# A nanobody against a clostridial nucleotidyltransferase domain, mutation by mutation

Let's begin with a glutamate. It sits on a strand of our target, a charged side chain next to a patch of valine, leucine, isoleucine and tyrosine. The target is a polymerase beta nucleotidyltransferase domain-containing protein from Clostridia, possibly just one domain of it, and our binder is a nanobody of 118 residues.

Here is the target: MGKKEEKAFNFVIDKLKNDENNISIMLVGSAKCKNLADENLSINDIDLFIIRRNQISDQIREFSSYFGVDFDINYFSIESANRYIERGEKFFVKAISNPVVVFEREEVSESIIEKCKIMYDKINKNNKKEVF

And here is the starting nanobody: EVQLVESGGGLVQAGGSLRLSCAASGFKYEYHPMGWYRQAPGKQRVVVASILFFGSADYPDSVKGRFTISRDNAKNTVYLQMNSLKPEDTAVYYCAKGLSSDGPAAHWGQGTQVTVSS

Here is the predicted structure of the unmutated complex.
């Protein structure tokens, strides 16, 4: 079980590294937390967020499957990542507040992650007020 | 050696269609992002389509819905289907290997002229 996930993960990461425009590859979602023997194997999508040097669209979302393992890959530019943070886009901010940085060509991940942590904390405080 | 050969350009009336082809050789084609760029006279070369490793495509708003990039890995060929052509689409179209933020991609073809008459 974990061997096919490792094989698929290594295959996909190796392909993504070949594109020099991909400058940070981050593992996000539940797979990074406790993917091992839990019932959560049923949520086997490996979720990746890729930061690119440049990109036409703000976000590209791609679904792929390799060796029986499903991938949900989201691509952002440095510029669009900053826009998503500034707008407080929950999807982006939550995912990047605590990722696993798998590969980094340039030192951009730390800044983006820190900004996401700050914004995620703001959103959670607002949600407490609004839930009421 | 990396070689990219564009073809399929020509003269077409506004509203018409053209399909450009790019034959690639000298590298493991199927695992590289590819793109189409265009350059109008006196203007900079700009991207009009890109296709990522796993097949996802990306387009600027000016051509979205009209242009479609695709690839045939068995033939090492990238295509650009251009529909609903407008005079402002007139340019030399280039196939490129890789994407670069700093300037031209690492490898370009010679280009193919597309002229859209009104």
């Amino acid at each position: 079980m974990g061997k096919k996930e490792e094989k698929a993960f290594n295959f996909v990461i190796d392909k993504l590294k070949n594109d020099e425009n991909n400058i940070s590859i981050m593992l996000v979602g539940s797979a990074k937390c406790k993917n091992l023997a839990d019932e959560n194997l049923s949520i086997n999508d490996i979720d990746l967020f890729i930061i690119r040097r440049n990109q036409i669209s703000d976000q590209i979302r791609e679904f792929s499957s390799y060796f029986g393992v499903d991938f949900d890959i989201n691509y952002f530019s440095i510029e669009s990542a900053n826009r998503y943070i500034e707008r407080g886009e929950k999807f982006f901010v939550k995912a990047i507040s605590n990722p696993v940085v798998v590969f980094e060509r340039e030192e951009v991940s730390e800044s983006i992650i820190e900004k996401c942590k700050i914004m995620y904390d703001k959103i959670n405080k607002n949600n407490k007020k609004e839930v009421f | 050696e990396v070689q990219l050969v564009e073809s399929g350009g020509g003269l077409v009336q506004a509203g018409g269609s053209l399909r450009l082809s790019c034959a690639a050789s000298g590298f493991k084609y199927e695992y590289h992002p590819m793109g189409w760029y265009r350059q109008a006279p006196g203007k900079q070369r700009v991207v009009v389509a890109s296709i990522l490793f796993f097949g996802s495509a990306d387009y600027p708003d000016s051509v979205k819905g009209r242009f479609t990039i695709s690839r045939d890995n068995a033939k090492n060929t990238v295509y650009l289907q251009m529909n609903s052509l407008k005079p402002e689409d007139t340019a030399v179209y280039y196939c490129a290997k890789g994407l670069s933020s700093d300037g031209p991609a690492a490898h370009w073809g010679q280009g193919t002229q597309v002229t859209v008459s009104s």

Every structure and outcome here is computed, so statements about binding describe a predicted interface that no experiment has checked.

At the start, the binder's CDR2 supplies much of the contact. Its Ser56 hydrogen-bonds to that glutamate, target Glu62, its Phe54 lies on the neighbouring patch, and its Asp58 meets the target loop at Ile56 and Ser57. In CDR1, Tyr31 and Pro33 rest against target Lys15 and Asp19. Each round mutates the best design so far, which we'll call the reference.

## Round 1: F53K and S56R

We first try F53K with S56R, and predicted affinity decreases sharply. In the reference, binder Phe53 leans on target Lys15 while binder Ser56 bonds to target Glu62. The variant cannot be placed reliably, and this pair alone doesn't tell us which new positive charge is responsible.

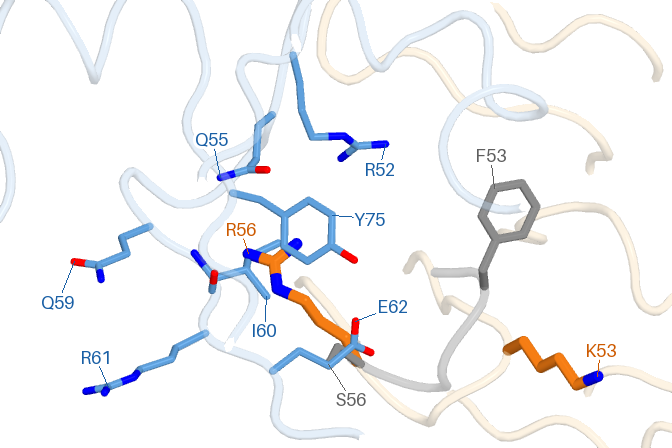
F53K and S56R, laid onto the reference pose near target Ile60, Glu62 and Tyr75, with old side chains gray, new ones orange and target residues blue. The close-ups each come from a single predicted structure, whose polar contacts are dashed; some don't hold up in repeat predictions, and the text doesn't count them.

## Round 2: Y31K and F54H

Y31K and F54H together bring a large decrease in predicted affinity. The binder gives up a tyrosine against target Lys15 and a phenyl ring among target Val12, Lys15, Leu16, Glu62, Tyr66 and Ile73. Its position becomes uncertain; charge repulsion, a more polar ring, or both could be the cause.

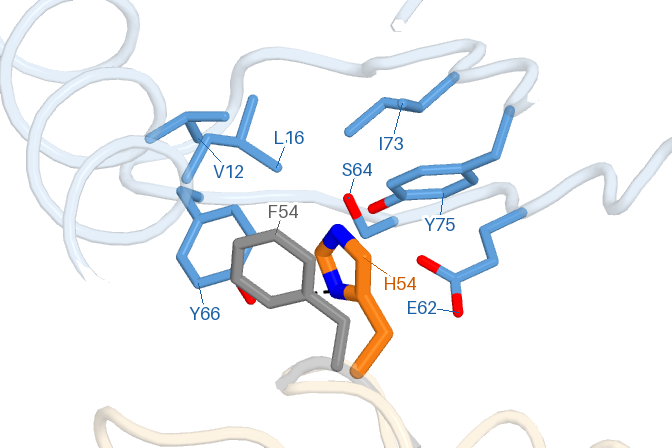
F54H among target Val12, Leu16, Tyr66 and Ile73.

## Round 3: Y59R

With Y59R, in CDR2, predicted affinity decreases. Binder Tyr59 only grazes target Ile56 and Ser57, yet the arginine variant has no dependable placement. Such light contacts don't explain the loss.

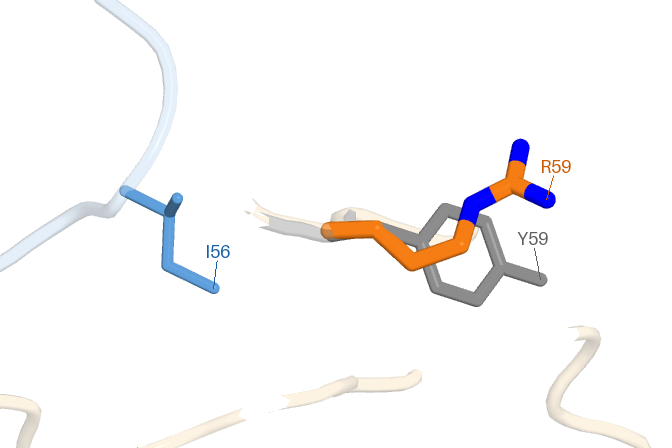
Y59R beside target Ile56.

## Round 4: P33Y and F54D

Next come P33Y and F54D, and predicted affinity decreases steeply. A bulky ring replaces the proline against target Asp19, and a carboxylate replaces the phenyl ring on the largely nonpolar patch. No trustworthy complex emerges, and either mutation might account for that.

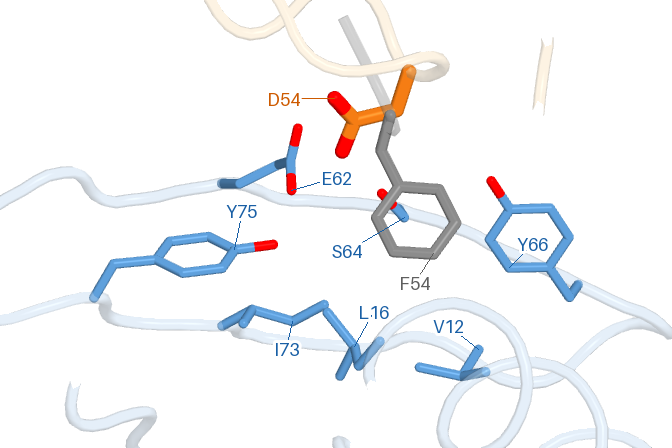
F54D, laid onto the reference pose, with target Leu16, Glu62, Tyr66 and Ile73.

## Round 5: F54Y

What about F54Y alone? Predicted affinity decreases greatly. We have added just a hydroxyl to the ring that sits among target Val12, Leu16, Tyr66 and Ile73, and the binder no longer docks convincingly. I infer that this pocket accommodates a polar group poorly, and it may be short of room too.

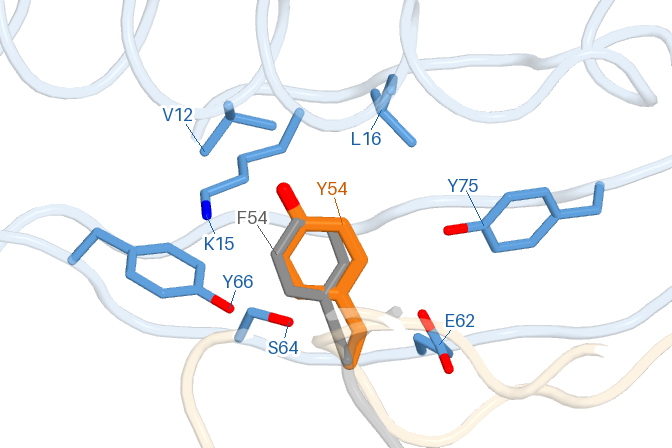
F54Y with target Val12, Leu16, Glu62 and Tyr66.

## Round 6: P33Y

On its own, P33Y causes a large decrease in predicted affinity. The compact proline fits against target Asp19, whereas tyrosine leaves the binding geometry unresolved, perhaps through crowding or a change in CDR1's shape. Since this mutation suffices for a large loss, round 4 says little about F54D.

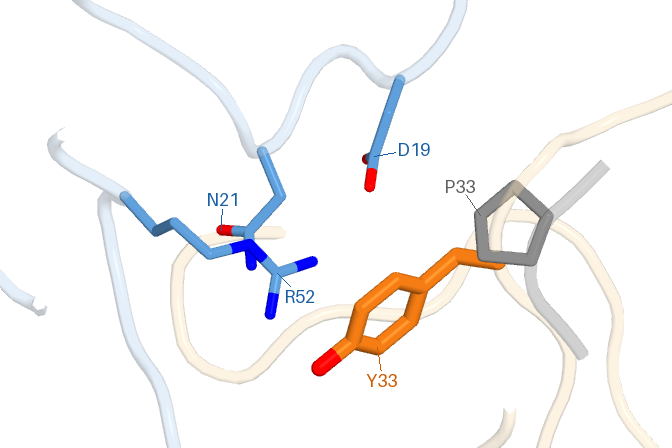
P33Y, laid onto the reference pose, near target Asp19, Asn21 and Arg52.

## Round 7: G55L

Now we make G55L, and predicted affinity decreases strongly. Binder Gly55 hardly reaches target Glu62, but it links the binder's Phe54 and Ser56. Glycine allows backbone turns that other residues resist, so leucine may distort CDR2, although we have no reliable structure to check.

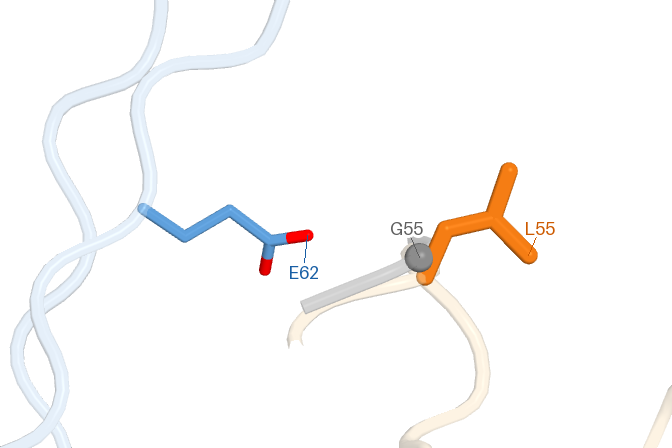
G55L next to target Glu62.

## Round 8: Y31R

Y31R decreases predicted affinity. The binder's tyrosine lies along target Lys15, and arginine would put one positive charge near another. Repulsion is plausible, but the variant's placement is too uncertain to confirm it.

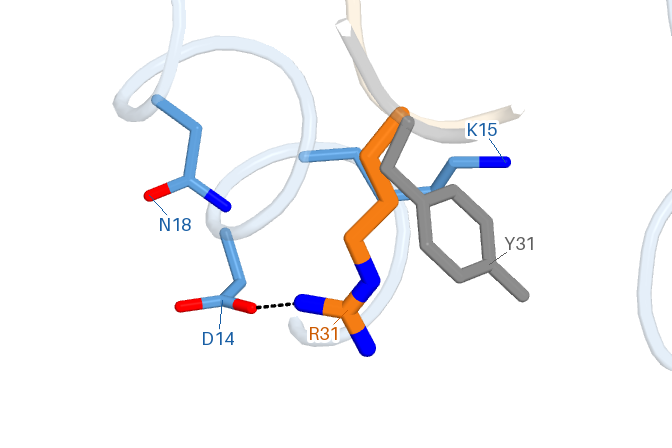
Y31R near target Asp14, Lys15 and Asn18.

## Round 9: S100V

Moving to CDR3, S100V leaves predicted affinity essentially unchanged. Serine and valine both just brush target Asn54, which suggests that little depends on this side chain. The reference keeps its serine.

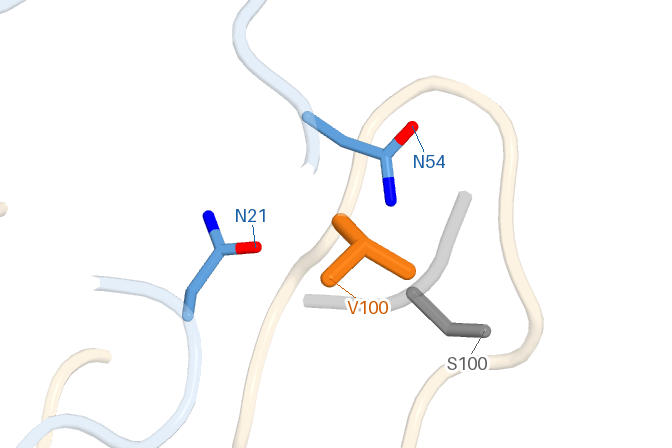
S100V, with the old binder laid onto the new pose, near target Asn21 and Asn54.

## Round 10: S56N

Back in CDR2, S56N produces a steep decrease in predicted affinity. Binder Ser56 hydrogen-bonds to target Glu62 through backbone and side chain alike. Asparagine can form hydrogen bonds too, yet gives no settled complex, so polarity alone seems insufficient.

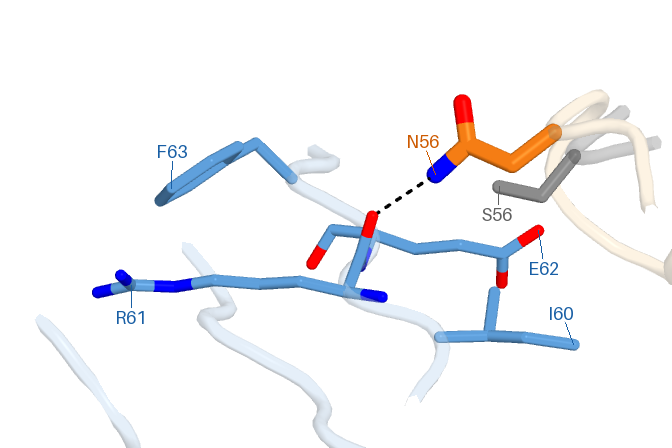
S56N beside target Ile60, Arg61, Glu62 and Phe63.

## Round 11: S56H

Try S56H, and predicted affinity again decreases sharply. A ring replaces the small hydroxyl facing target Glu62, and the binder's position becomes doubtful. The extra bulk may hold the two chains too far apart to bond.

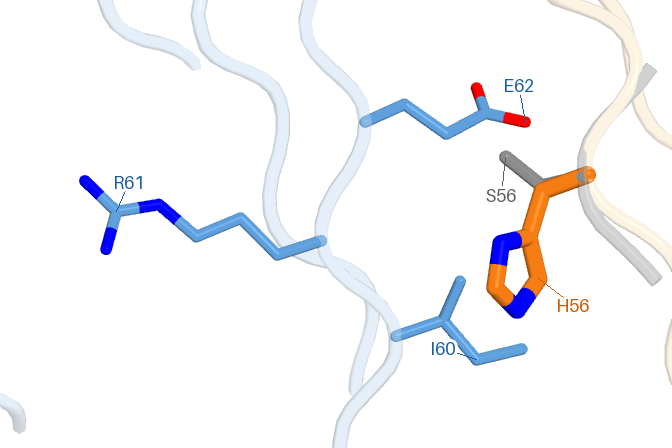
S56H facing target Ile60, Arg61 and Glu62.

## Round 12: S56R

For S56R by itself, the decrease in predicted affinity is large. You might expect arginine to pair with target Glu62, but no credible arrangement replaces the serine's hydrogen bonds. Fit appears to matter more than complementary charge, and this mutation could account for round 1 without F53K.

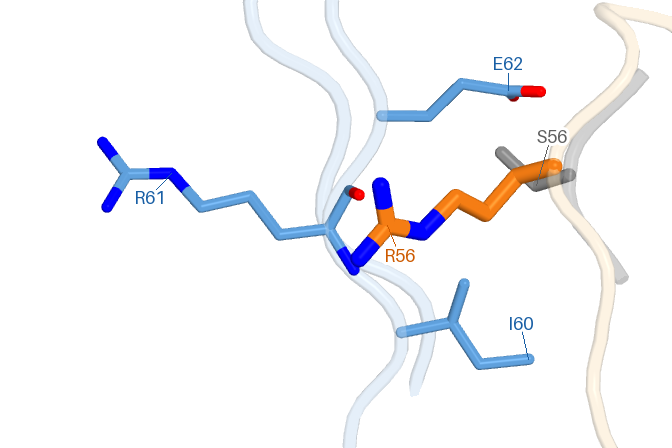
S56R with target Ile60, Arg61 and Glu62.

## Round 13: F53Q and F54K

When we combine F53Q and F54K, predicted affinity decreases greatly. Both binder rings go, one from target Lys15 and one from the pocket, and the docking becomes unreliable. Burying a lysine is probably costly, but we cannot separate the two effects.

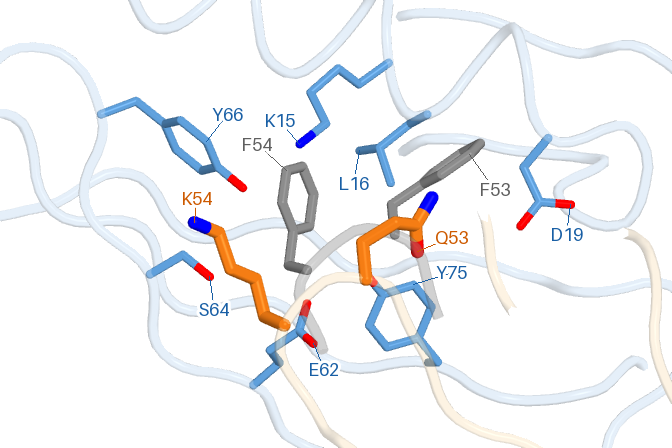
F53Q and F54K near target Lys15, Leu16, Asp19 and Tyr66.

## Round 14: S56L and Y59I

Pairing S56L with Y59I decreases predicted affinity by a wide margin. Leucine has no hydroxyl to offer target Glu62, while isoleucine replaces a ring that only skims target Ile56 and Ser57. The complex is poorly defined, and since both positions have proved sensitive, either could contribute.

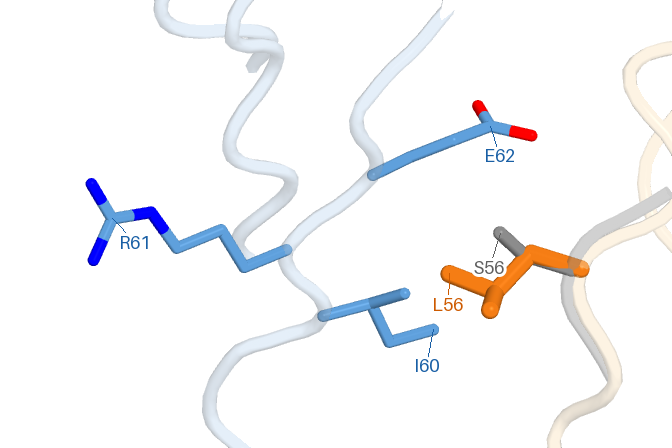
S56L alongside target Ile60, Arg61 and Glu62.

## Round 15: Y31W and A105S

With Y31W in CDR1 and A105S in CDR3, predicted affinity increases. Binder Tyr31 touches target Lys15, yet the tryptophan holds no consistent contact, and binder position 105 has none before or after. The contacts don't explain the gain, and neither mutation can claim it alone. Both go into the new reference.

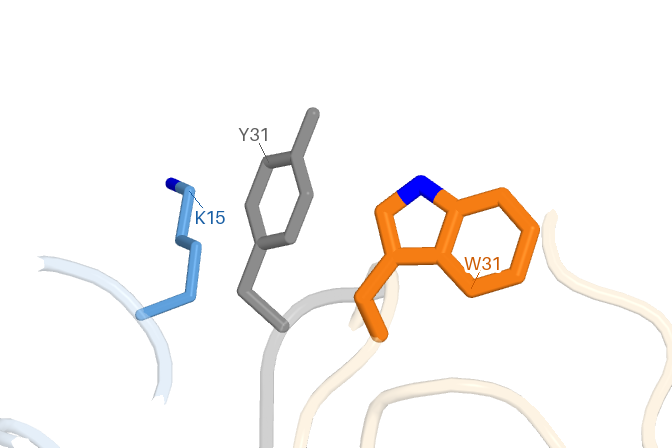
Y31W near target Lys15.

## Round 16: F54R

On this background, F54R decreases predicted affinity sharply. The reference's Phe54 nestles among target Val12, Leu16, Glu62, Tyr66 and Ile73, while the arginine variant finds no convincing seat. As with tyrosine, the pocket seems to disfavor a polar group, even one that could pair with the glutamate.

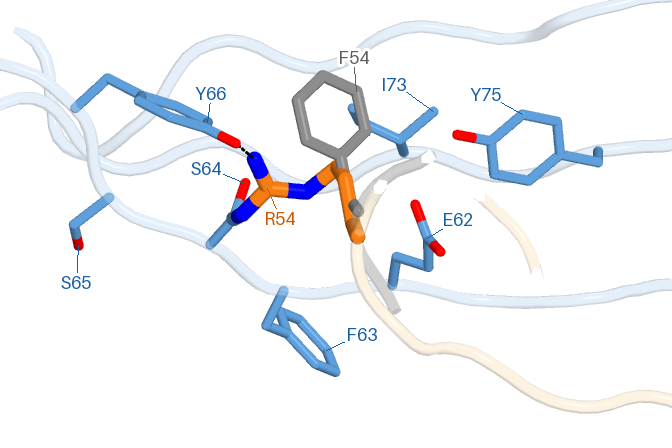
F54R with target Glu62, Tyr66, Ile73 and Tyr75.

## Round 17: L99E

L99E, in CDR3, brings an increase in predicted affinity. Leucine scarcely meets target Asn21 and Arg52, whereas glutamate hydrogen-bonds to the first and forms a salt bridge with the second. It also comes close to the like charge of target Asp19, a cost the new bonds apparently outweigh. We carry L99E forward.

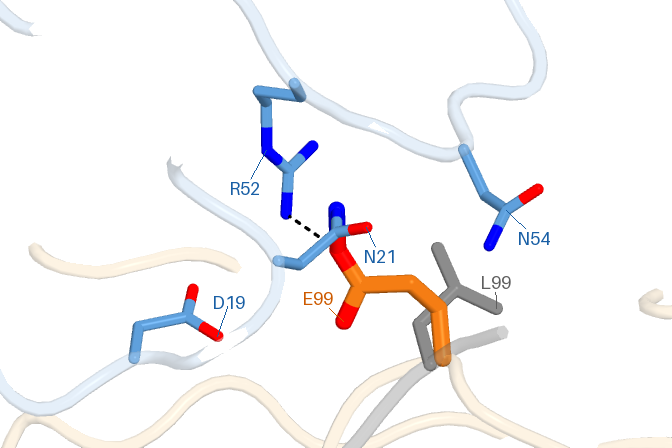
L99E among target Asp19, Asn21, Arg52 and Asn54.

## Round 18: F53V

We make F53V in CDR2, and predicted affinity increases. In the current reference, binder Phe53 presses against target Val12, Lys15 and Leu16; valine only grazes that lysine.

Elsewhere, binder Glu30 gains a backbone hydrogen bond to target Lys15, and binder Trp31 gains contact with target Asp14 and a backbone hydrogen bond to target Asn18. Binder Phe54 loses contact with target Glu62 and Ser64. My reading is that the smaller side chain lets CDR1 settle against the target helix. F53V joins the reference.

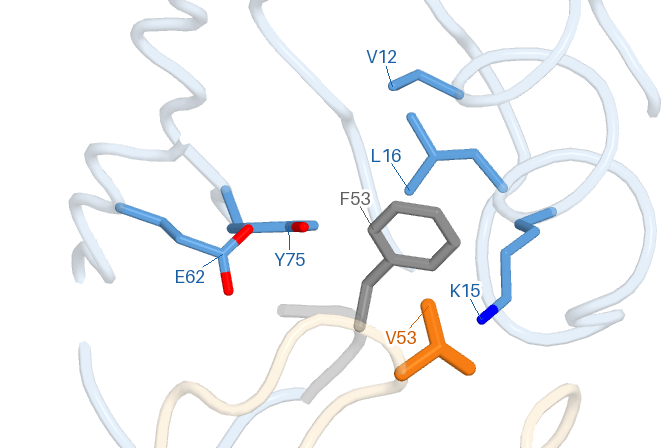
F53V near target Val12, Lys15 and Leu16.

## Y31W, F53V, L99E and A105S together

Our best design carries these four mutations, and its predicted affinity is far higher than the start's, with a confidently modelled interface.

Here is its sequence: EVQLVESGGGLVQAGGSLRLSCAASGFKYEWHPMGWYRQAPGKQRVVVASILVFGSADYPDSVKGRFTISRDNAKNTVYLQMNSLKPEDTAVYYCAKGESSDGPSAHWGQGTQVTVSS

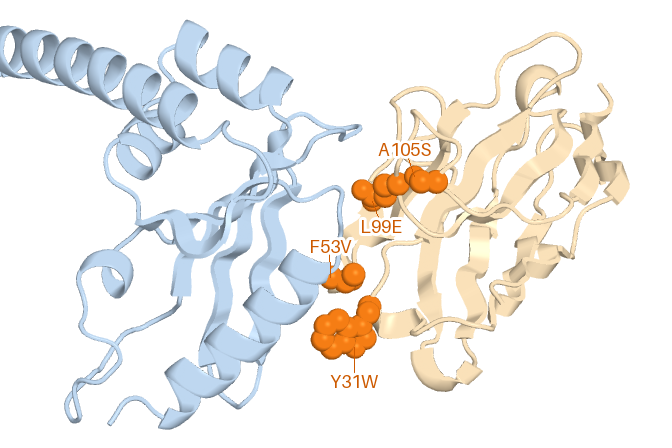
The whole final complex, with the target pale blue, the binder pale orange and the side chains of Y31W, F53V, L99E and A105S as orange spheres.

So what does this target want? In CDR2, the predictions favor a nonpolar phenyl ring at binder position 54 for the pocket of target Val12, Leu16, Tyr66 and Ile73, followed by glycine at 55 and a small serine at 56 that bonds to target Glu62. Binder Leu52 covers target Tyr75, binder Val47 and Pro60 flank target Ile56, and binder Asp58 hydrogen-bonds to that same loop, though no round tests these positions.

Around that core, the predictions favor a compact proline at binder position 33, valine over phenylalanine at 53 in the final setting, and a glutamate at 99 that reaches target Asn21 and Arg52. Binder Trp31 lies along target Asp14, Lys15 and Asn18, although its benefit is never separated from that of A105S.

On the binder, they disfavor arginine at 31 or 59, bulk at 33 or 55, polar or charged replacements at 54, and every larger side chain tried at 56, even when its charge looks like a match for the target's glutamate.